# Substitutions in a nanobody designed against a DUF6129 protein

The target is a DUF6129 domain-containing protein from Rhodocyclales, possibly shown as a single domain.

Target sequence: MIEAALLAKVMGQVSSRPQIADDELVRHLRATFPGVHFSVCSDDDMPPKLPAAAGNDYCRLYYVDSGDHCLKLTTDAAAATGLVVALCDQDEP

Starting nanobody, numbered sequentially rather than by an antibody scheme: QVQLQESGGGLVQAGGSLRLSCKASGIILSNNPNTWYRQAPGKERELVALITVRDLTFTVDSVKGRFTISRDNVQNTVYLEMNNLKPEDTAVYYCNAYNGKRKLDYWGQGTQVTVSS

Backbone model:
């Protein structure tokens, strides 16, 4: 279960660190929000028709269900155990 | 120059299985999100399943547990494995690759899947 308040907090952590490297951001998010799975990628890595759970100018967030052996995207917050943080390009609008 | 070519469609009885393939040239599928869509006569094209650059998958609820998307990066091919097919799965299935940097979609020509009762 991923709550809406967590989405806002994650977006805030991303927006306050616009130049952070992807692996450093993952480590920071995992330390700040223990028990939540995080993956970081470029917004370009995500298909445009999959609706994001939340977003701002810096990132789009997507729910994931992280089972023992596979990680799948879901649109169901109750089934979600983690987030993909898709970083938006800050050099283009 | 970029070409996506679907194959593996056909006529199948309800409960049967098909595996669709989408082979790409002029684009590396693993560098882009890939999506299977379908379009039944008189309906709008709808998303069926997708795979991200990071190998995360999503399937829509109507096919969840029956359809599986996968990608073979050596063969530059994306697959849709369809099991327990139903007449409502009858459609033309399209492969899509999306270049997020250029905001361009590339489409295949489609392959017909017909599920008889």
């Amino acid at each position: 279960m991923i709550e809406a308040a967590l989405l806002a907090k994650v977006m805030g952590q991303v927006s306050s660190r616009p130049q952070i490297a992807d692996d450093e951001l993952v480590r920071h998010l995992r330390a700040t929000f223990p028990g939540v799975h995080f993956s970081v990628c470029s917004d370009d890595d995500m298909p445009p028709k999959l609706p994001a759970a939340a977003g701002n100018d810096y990132c789009r967030l997507y729910y994931v269900d992280s089972g023992d052996h596979c990680l799948k995207l879901t649109t169901d917050a109750a089934a979600a155990t983690g987030l993909v943080v898709a970083l938006c390009d800050q050099d283009e609008p | 120059q970029v070409q996506l070519q679907e194959s593996g469609g056909g006529l199948v009885q309800a409960g049967g299985s098909l595996r669709l393939s989408c082979k790409a040239s002029g684009i590396i599928l693993s560098n882009n999100p890939n999506t299977w869509y379908r379009q039944a006569p008189g309906k709008e094209r709808e998303l069926v399943a997708l795979i991200t650059v990071r190998d995360l998958t999503f399937t829509v609820d109507s096919v969840k547990g029956r359809f599986t998307i996968s990608r073979d990066n050596v063969q530059n091919t994306v697959y849709l494995e369809m099991n327990n097919l139903k007449p409502e799965d009858t459609a033309v299935y399209y492969c899509n690759a999306y270049n997020g940097k250029r905001k361009l979609d590339y489409w295949g020509q489609g392959t017909q899947v017909t599920v008889s009762s």

All structures and outcomes here are computed predictions, and none rests on a binding measurement.

Variant 1. L50W and F58S alter two CDR2 residues of the starting design, which is the first parent. The binder's L50 rests against target P47, while F58 lies on target L50, L73 and T75. The variant is predicted to bind much more weakly, and no reliable pose emerges. Serine probably cannot cover the largely hydrophobic patch under F58, although the two effects cannot be separated.

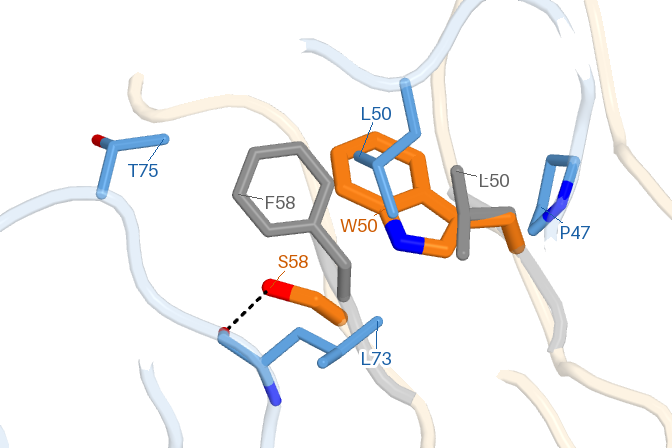
L50W and F58S are shown with target P47, L50, L73 and T75, with old side chains gray, new ones orange and target residues blue. Each close-up shows one of several predicted models, with close polar atoms joined by dashes; the description keeps to bonds found in a majority of the models.

Variant 2. L50F replaces only the binder leucine that touches target P47. Predicted binding is weaker, and the placement of the nanobody is uncertain. A rigid phenyl ring may fit here less well than leucine, but there are no dependable contacts to show why.

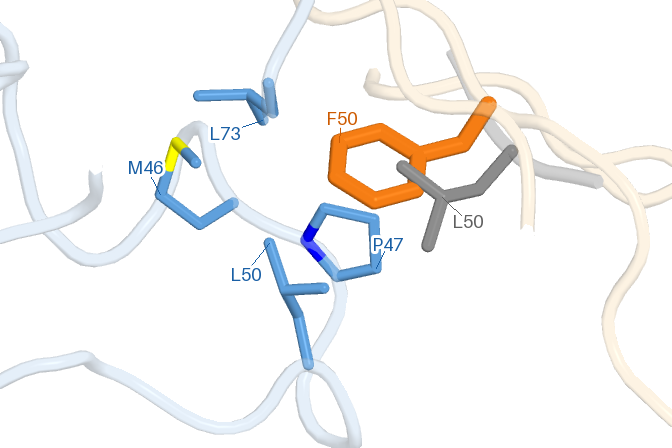
L50F is shown with target M46, P47, L50 and L73.

Variant 3. F58W enlarges the binder ring lying on target L50, L73 and T75. This variant is predicted to bind more tightly and becomes the parent. Tryptophan keeps both leucine contacts and touches T74 in place of T75. Its broader face probably buries more of the leucine surface.

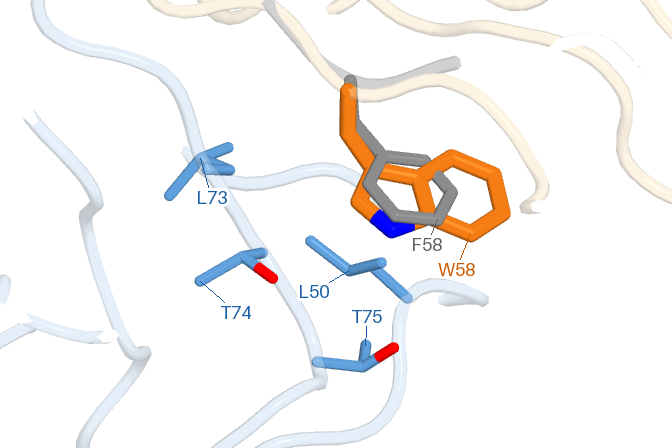
F58W is shown with target L50, L73, T74 and T75.

Variant 4. W58E is combined with G100K in CDR3. The parent's W58 covers target L50, L73 and T74, and its G100 only grazes target D44. Much weaker binding is predicted, with no settled pose. Burying a carboxylate against leucines is costly and is a likely cause, though losing the flexible glycine may also contribute.

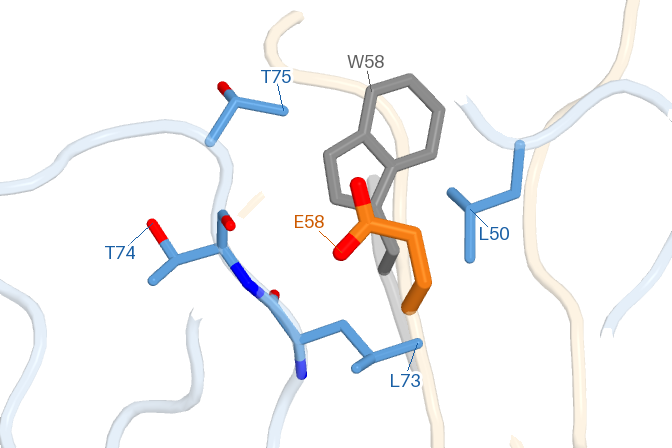
W58E is shown with target L50, L73, T74 and T75.

Variant 5. R54K and W58F both fall in CDR2. The binder's R54 touches target C41 and forms a salt bridge with D45, while W58 sits on target L50, L73 and T74. The variant is predicted to bind about as tightly as the parent, which is retained. K54 keeps the C41 contact without the salt bridge, and F58 keeps the tryptophan's partners and adds T75. Since tryptophan was favored in variant 3, the substitutions may offset each other, but the contacts do not show how.

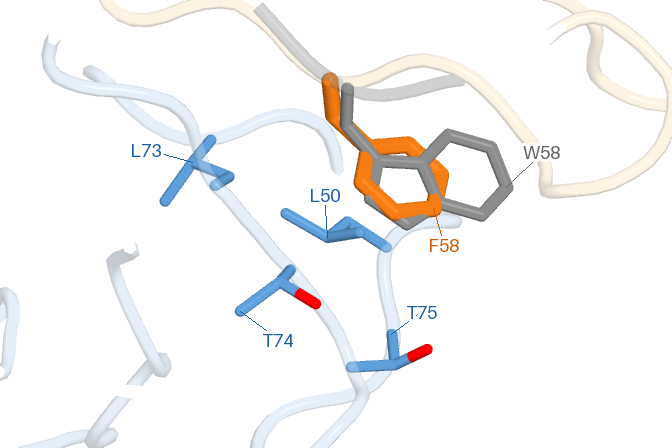
W58F is shown with target L50, L73, T74 and T75.

Variant 6. Y98R replaces a CDR3 tyrosine that leans on target P48. The result is a design predicted to bind more weakly. Arginine still reaches P48, but in this pose its flexible, charged chain is probably a poorer partner for proline than an aromatic ring.

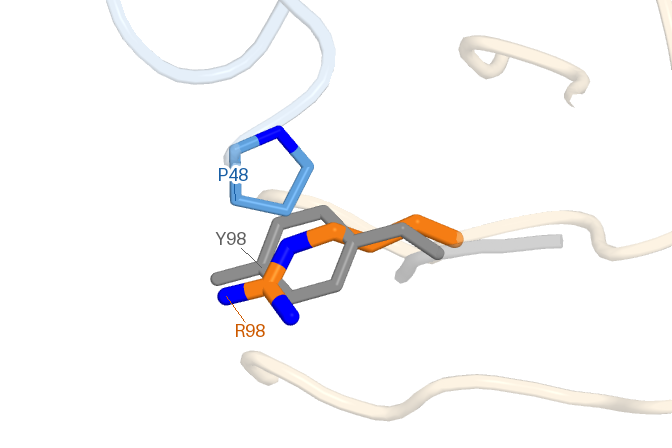
Y98R is shown with target P48.

Variant 7. L56I moves the branch point of a CDR2 side chain that contacts target L71 and L73. Binding is predicted to weaken. Isoleucine keeps both contacts and adds target K72, but the binder's R54 loses its salt bridge to D45. Branching near the backbone may disturb the loop as it sits in this parent.

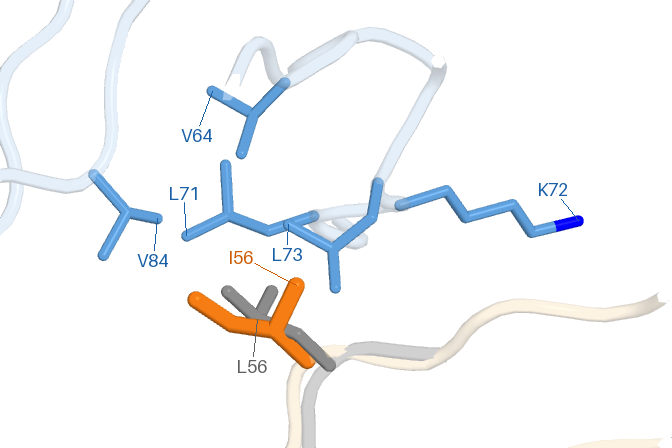
L56I is shown with target V64, L71, K72, L73 and V84.

Variant 8. L56A shortens the same binder leucine, the partner of target L71 and L73, to a methyl group. This variant is predicted to bind more weakly. Alanine touches both leucines, and the binder's T57 gains a backbone hydrogen bond to L71. The new bond presumably does not repay the loss of buried hydrophobic surface.

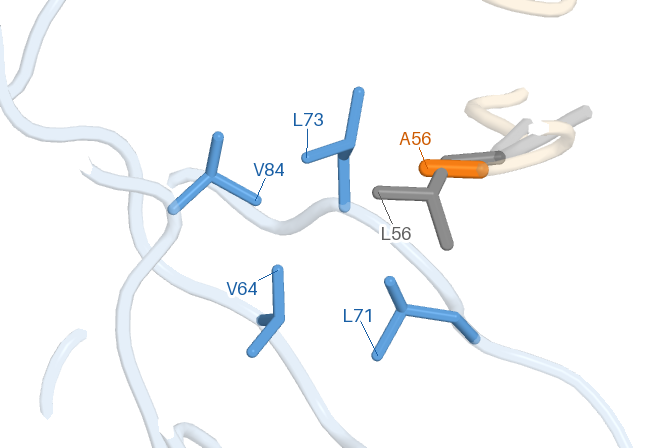
L56A is shown with target V64, L71, L73 and V84.

Variant 9. T52L puts a larger, nonpolar residue in place of the CDR2 threonine that touches target M46. Predicted affinity falls sharply. Leucine reaches target M46, P47 and L73, and the binder's L56 gains K72. However, the binder's P33 loses M46, its L50 loses P47, and its V53 loses a backbone hydrogen bond to D45. The added bulk seems to push its neighbors off the target.

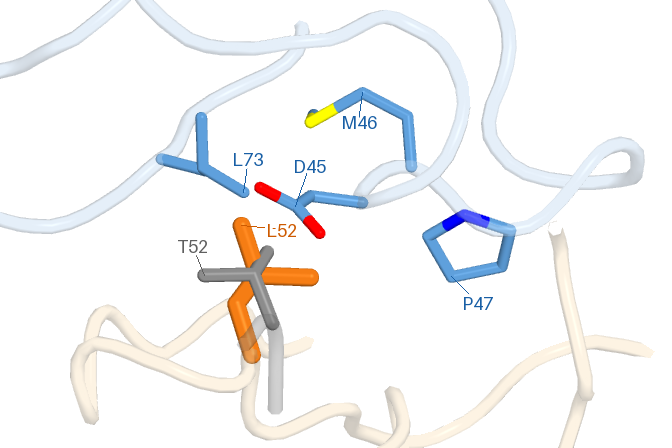
T52L is shown with target D45, M46, P47 and L73.

Variant 10. R54Y and Y98S change CDR2 and CDR3 together. In the parent, R54 meets target C41 and pairs with D45, and Y98 rests on target P48. The variant is predicted to bind far more weakly and has no trustworthy pose. Removing both a charge near the aspartate and a ring on the proline may be too much, but neither can be singled out.

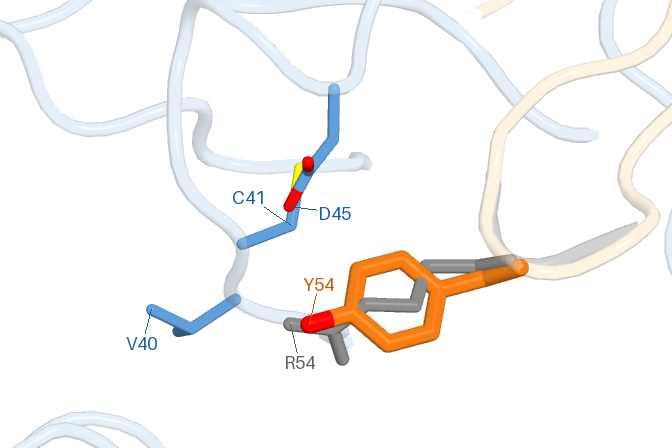
R54Y is shown with target V40, C41 and D45.

Variant 11. L50W is paired with V53T. The binder's L50 touches target P47 and L50, while V53 lies against target D45 and shares a backbone hydrogen bond with it. Tighter binding is predicted, and this variant becomes the parent. The pose shifts: W50 hydrogen-bonds to the D45 backbone and spreads over target M46, P47 and P48, while T53 makes an additional hydrogen bond to D45. The binder's T52 moves from M46 to D45, and P33 leaves M46 and P47. Its L56 gains target V64, and T57 gains a backbone bond to L71. Both new side chains supply a hydrogen-bond donor, which plausibly suits the region around D45. The result also suggests that tryptophan was not the main problem in variant 1, although its neighbors differ here.

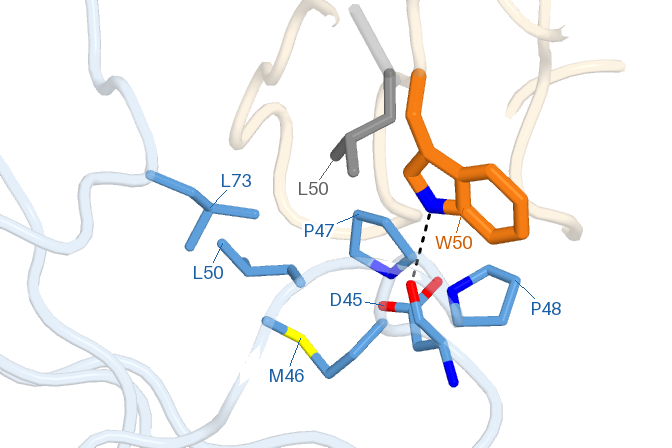
L50W is shown with target D45, M46, P47, P48, L50 and L73.

Variant 12. L56Y and K101Y introduce two tyrosines. The parent's L56 contacts target V64, L71, L73 and V84, and K101 in CDR3 touches target D44 and hydrogen-bonds to S42. Predicted binding is essentially unchanged, so the parent stays. Y56 keeps the hydrophobic contacts, adds target S39 and hydrogen-bonds to H37, and W50 now also lies against D45. Y101 makes no lasting contact. A gain at one position may cancel a loss at the other.

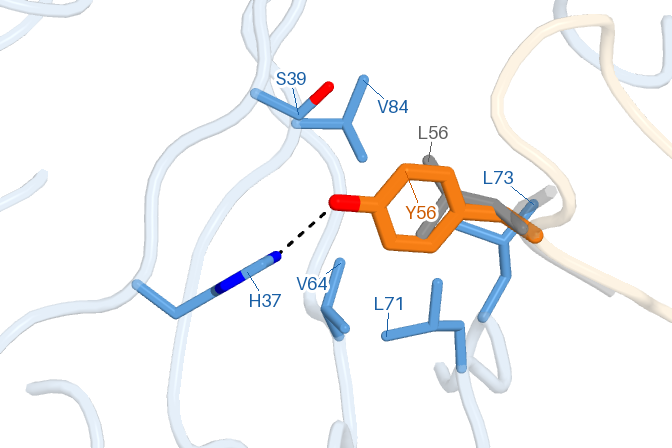
L56Y is shown with target H37, S39, V64, L71, L73 and V84.

Variant 13. T52G removes the binder side chain that now sits against target D45. The variant is predicted to bind much more weakly. Glycine has no stable contact, and T53 loses both hydrogen bonds to D45. W50 trades target P48 for D45 and L73, while the binder's L47 picks up P48. With variant 9, this suggests that threonine has the right size to hold the loop in place.

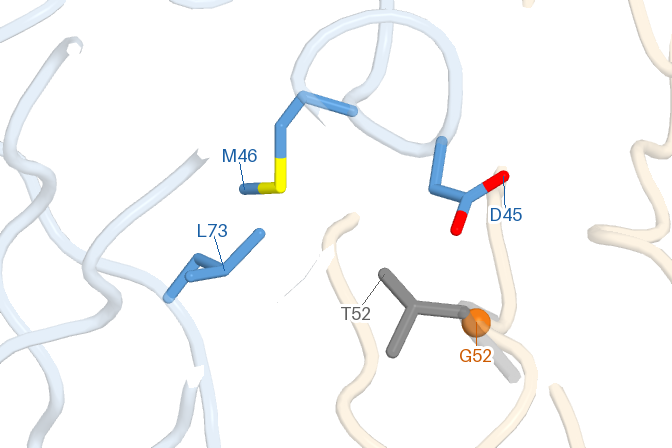
T52G is shown with target D45, M46 and L73.

Variant 14. Y98R is made in the current parent, where the tyrosine has no persistent target contact. The variant is predicted to bind about equally well and is not carried forward. Arginine only brushes target P48. Unlike in variant 6, there is probably little ring contact to lose.

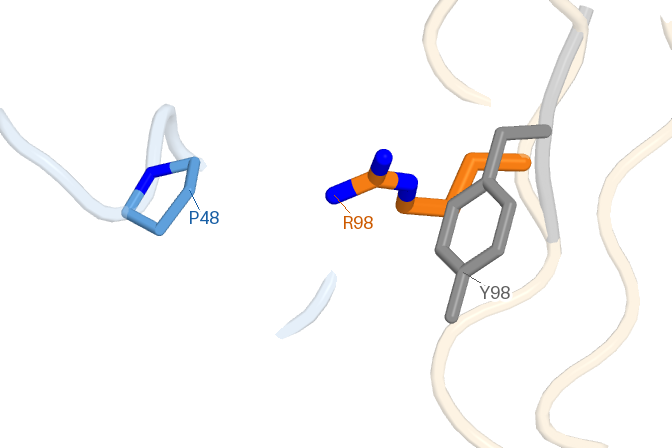
Y98R is shown with target P48.

Variant 15. P33M in CDR1 and T52I in CDR2 replace two residues that touch target D45. Predicted binding is far weaker, and no dependable pose is found. Isoleucine may crowd position 52, as leucine seemed to, but methionine also removes the proline's restraint on CDR1, so the cause is unresolved.

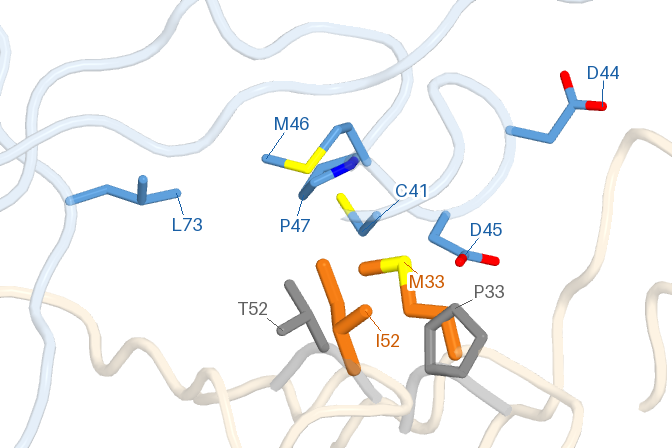
P33M and T52I are shown with target C41, D44, D45, M46, P47 and L73.

Variant 16. L56I is made in the current parent, whose leucine contacts target V64, L71, L73 and V84. The variant is predicted to bind more tightly and becomes the parent. Isoleucine lies along target L71, K72 and L73, just as in variant 7, so these contacts do not explain the reversal. The pose adopted in variant 11 may better accommodate a β-branched residue, which favors an extended backbone.

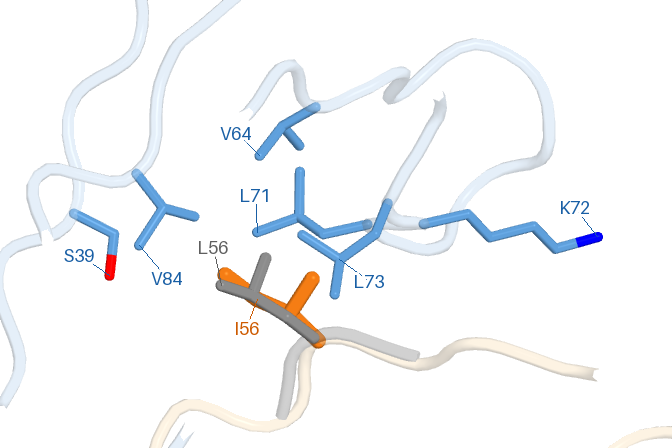
L56I is shown with target S39, V64, L71, K72, L73 and V84.

Variant 17. I56N places an amide where the binder's isoleucine meets target L71, K72 and L73. A large drop in affinity is predicted, with no well-defined pose. Asparagine is probably too small and polar for this hydrophobic surface. Even the tyrosine of variant 12 offered it a large ring.

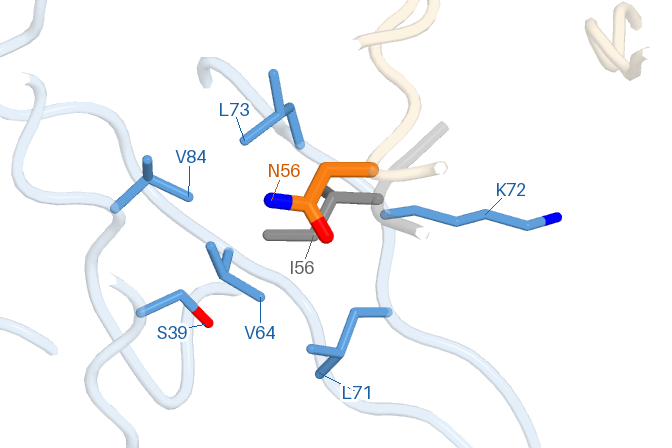
I56N is shown with target S39, V64, L71, K72, L73 and V84.

Variant 18. T35S in CDR1 accompanies T57L in CDR2. The binder's T35 has no regular target contact, while T57 forms backbone hydrogen bonds with target L71 and L73. The pair is predicted to bind more tightly and is carried forward. L57 preserves both bonds and adds a contact with target C70, whereas S35 stays clear of the target. The binder's P33 settles against D45, and K103 forms a salt bridge with D44 as K101 loses its hold on D43 and D44. Covering C70 is a plausible benefit, but neither substitution is tested alone.

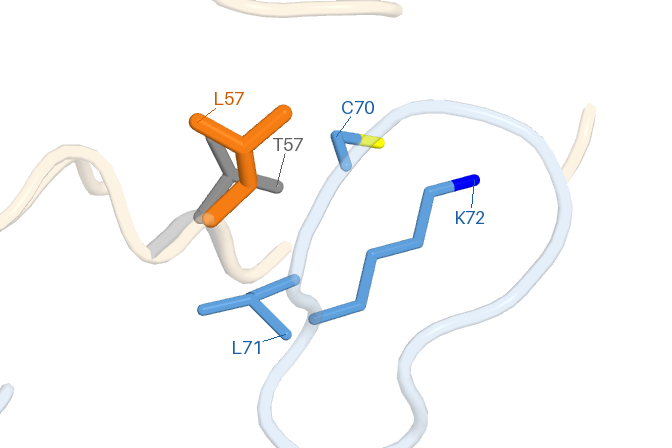
T57L is shown with target C70, L71 and K72.

Variant 19. W50L restores the original binder residue in place of the tryptophan, which covers target D45 through P48 and hydrogen-bonds to the D45 backbone. Binding is predicted to be much weaker. Leucine touches only target P47 and L50, and the binder's T52 loses its D45 contact while T53 loses both hydrogen bonds. Earlier contacts return, from the binder's P33, R54 and Y98 to target P47, C41 and P48 respectively. This single substitution suggests that W50 sustains the shifted pose.

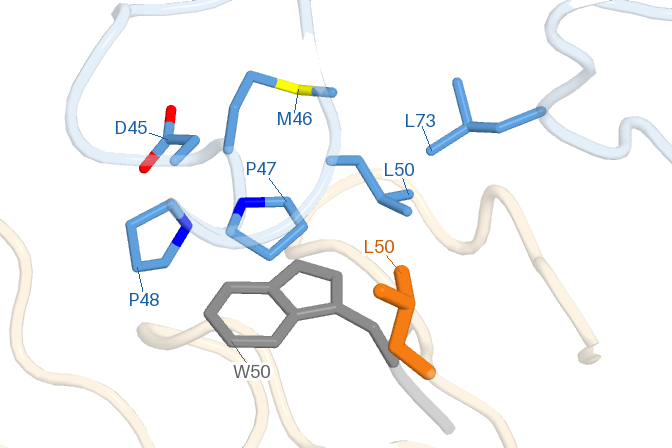
W50L is shown with target D45, M46, P47, P48, L50 and L73.

The best design is variant 18, which carries T35S, L50W, V53T, L56I, T57L and F58W. It is predicted to bind much more tightly than the starting nanobody, and its interface is modelled with confidence.

Final sequence: QVQLQESGGGLVQAGGSLRLSCKASGIILSNNPNSWYRQAPGKERELVAWITTRDILWTVDSVKGRFTISRDNVQNTVYLEMNNLKPEDTAVYYCNAYNGKRKLDYWGQGTQVTVSS

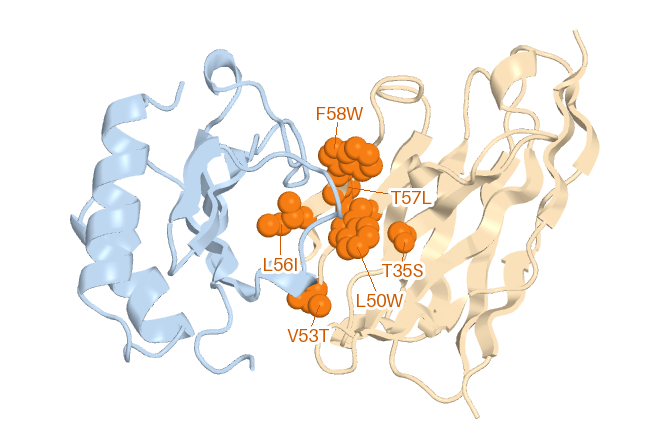
The final complex is shown with the target pale blue, the binder pale orange and the side chains that differ from the start as orange spheres.

The predictions favor a binder whose CDR2 engages two target segments. At target D45 through P48, they favor tryptophan at binder position 50, which offers both a broad ring and a hydrogen-bond donor. Beside it, threonine at 52 fits against D45, and threonine at 53, introduced only together with W50, hydrogen-bonds to that aspartate. At target C70 through L73, they favor backbone pairing through binder position 57, with leucine there covering C70. They also favor a sizable hydrophobic residue at 56, isoleucine in the final pose, and an aromatic at 58, preferably tryptophan, over target P47, L50 and L73. Around this core, the binder's P33 touches D45, R54 hydrogen-bonds to the V40 backbone and K103 pairs with D44, though none of these is tested alone.

The predictions disfavor leucine at binder position 50 once the pose has shifted, phenylalanine there in the starting pose, glycine or added bulk at 52, and alanine or asparagine at 56. Serine and glutamate at 58 also appear unfavorable, although each comes with a second substitution. These preferences depend on the parent, so a substitution is worth retesting whenever the predicted pose moves.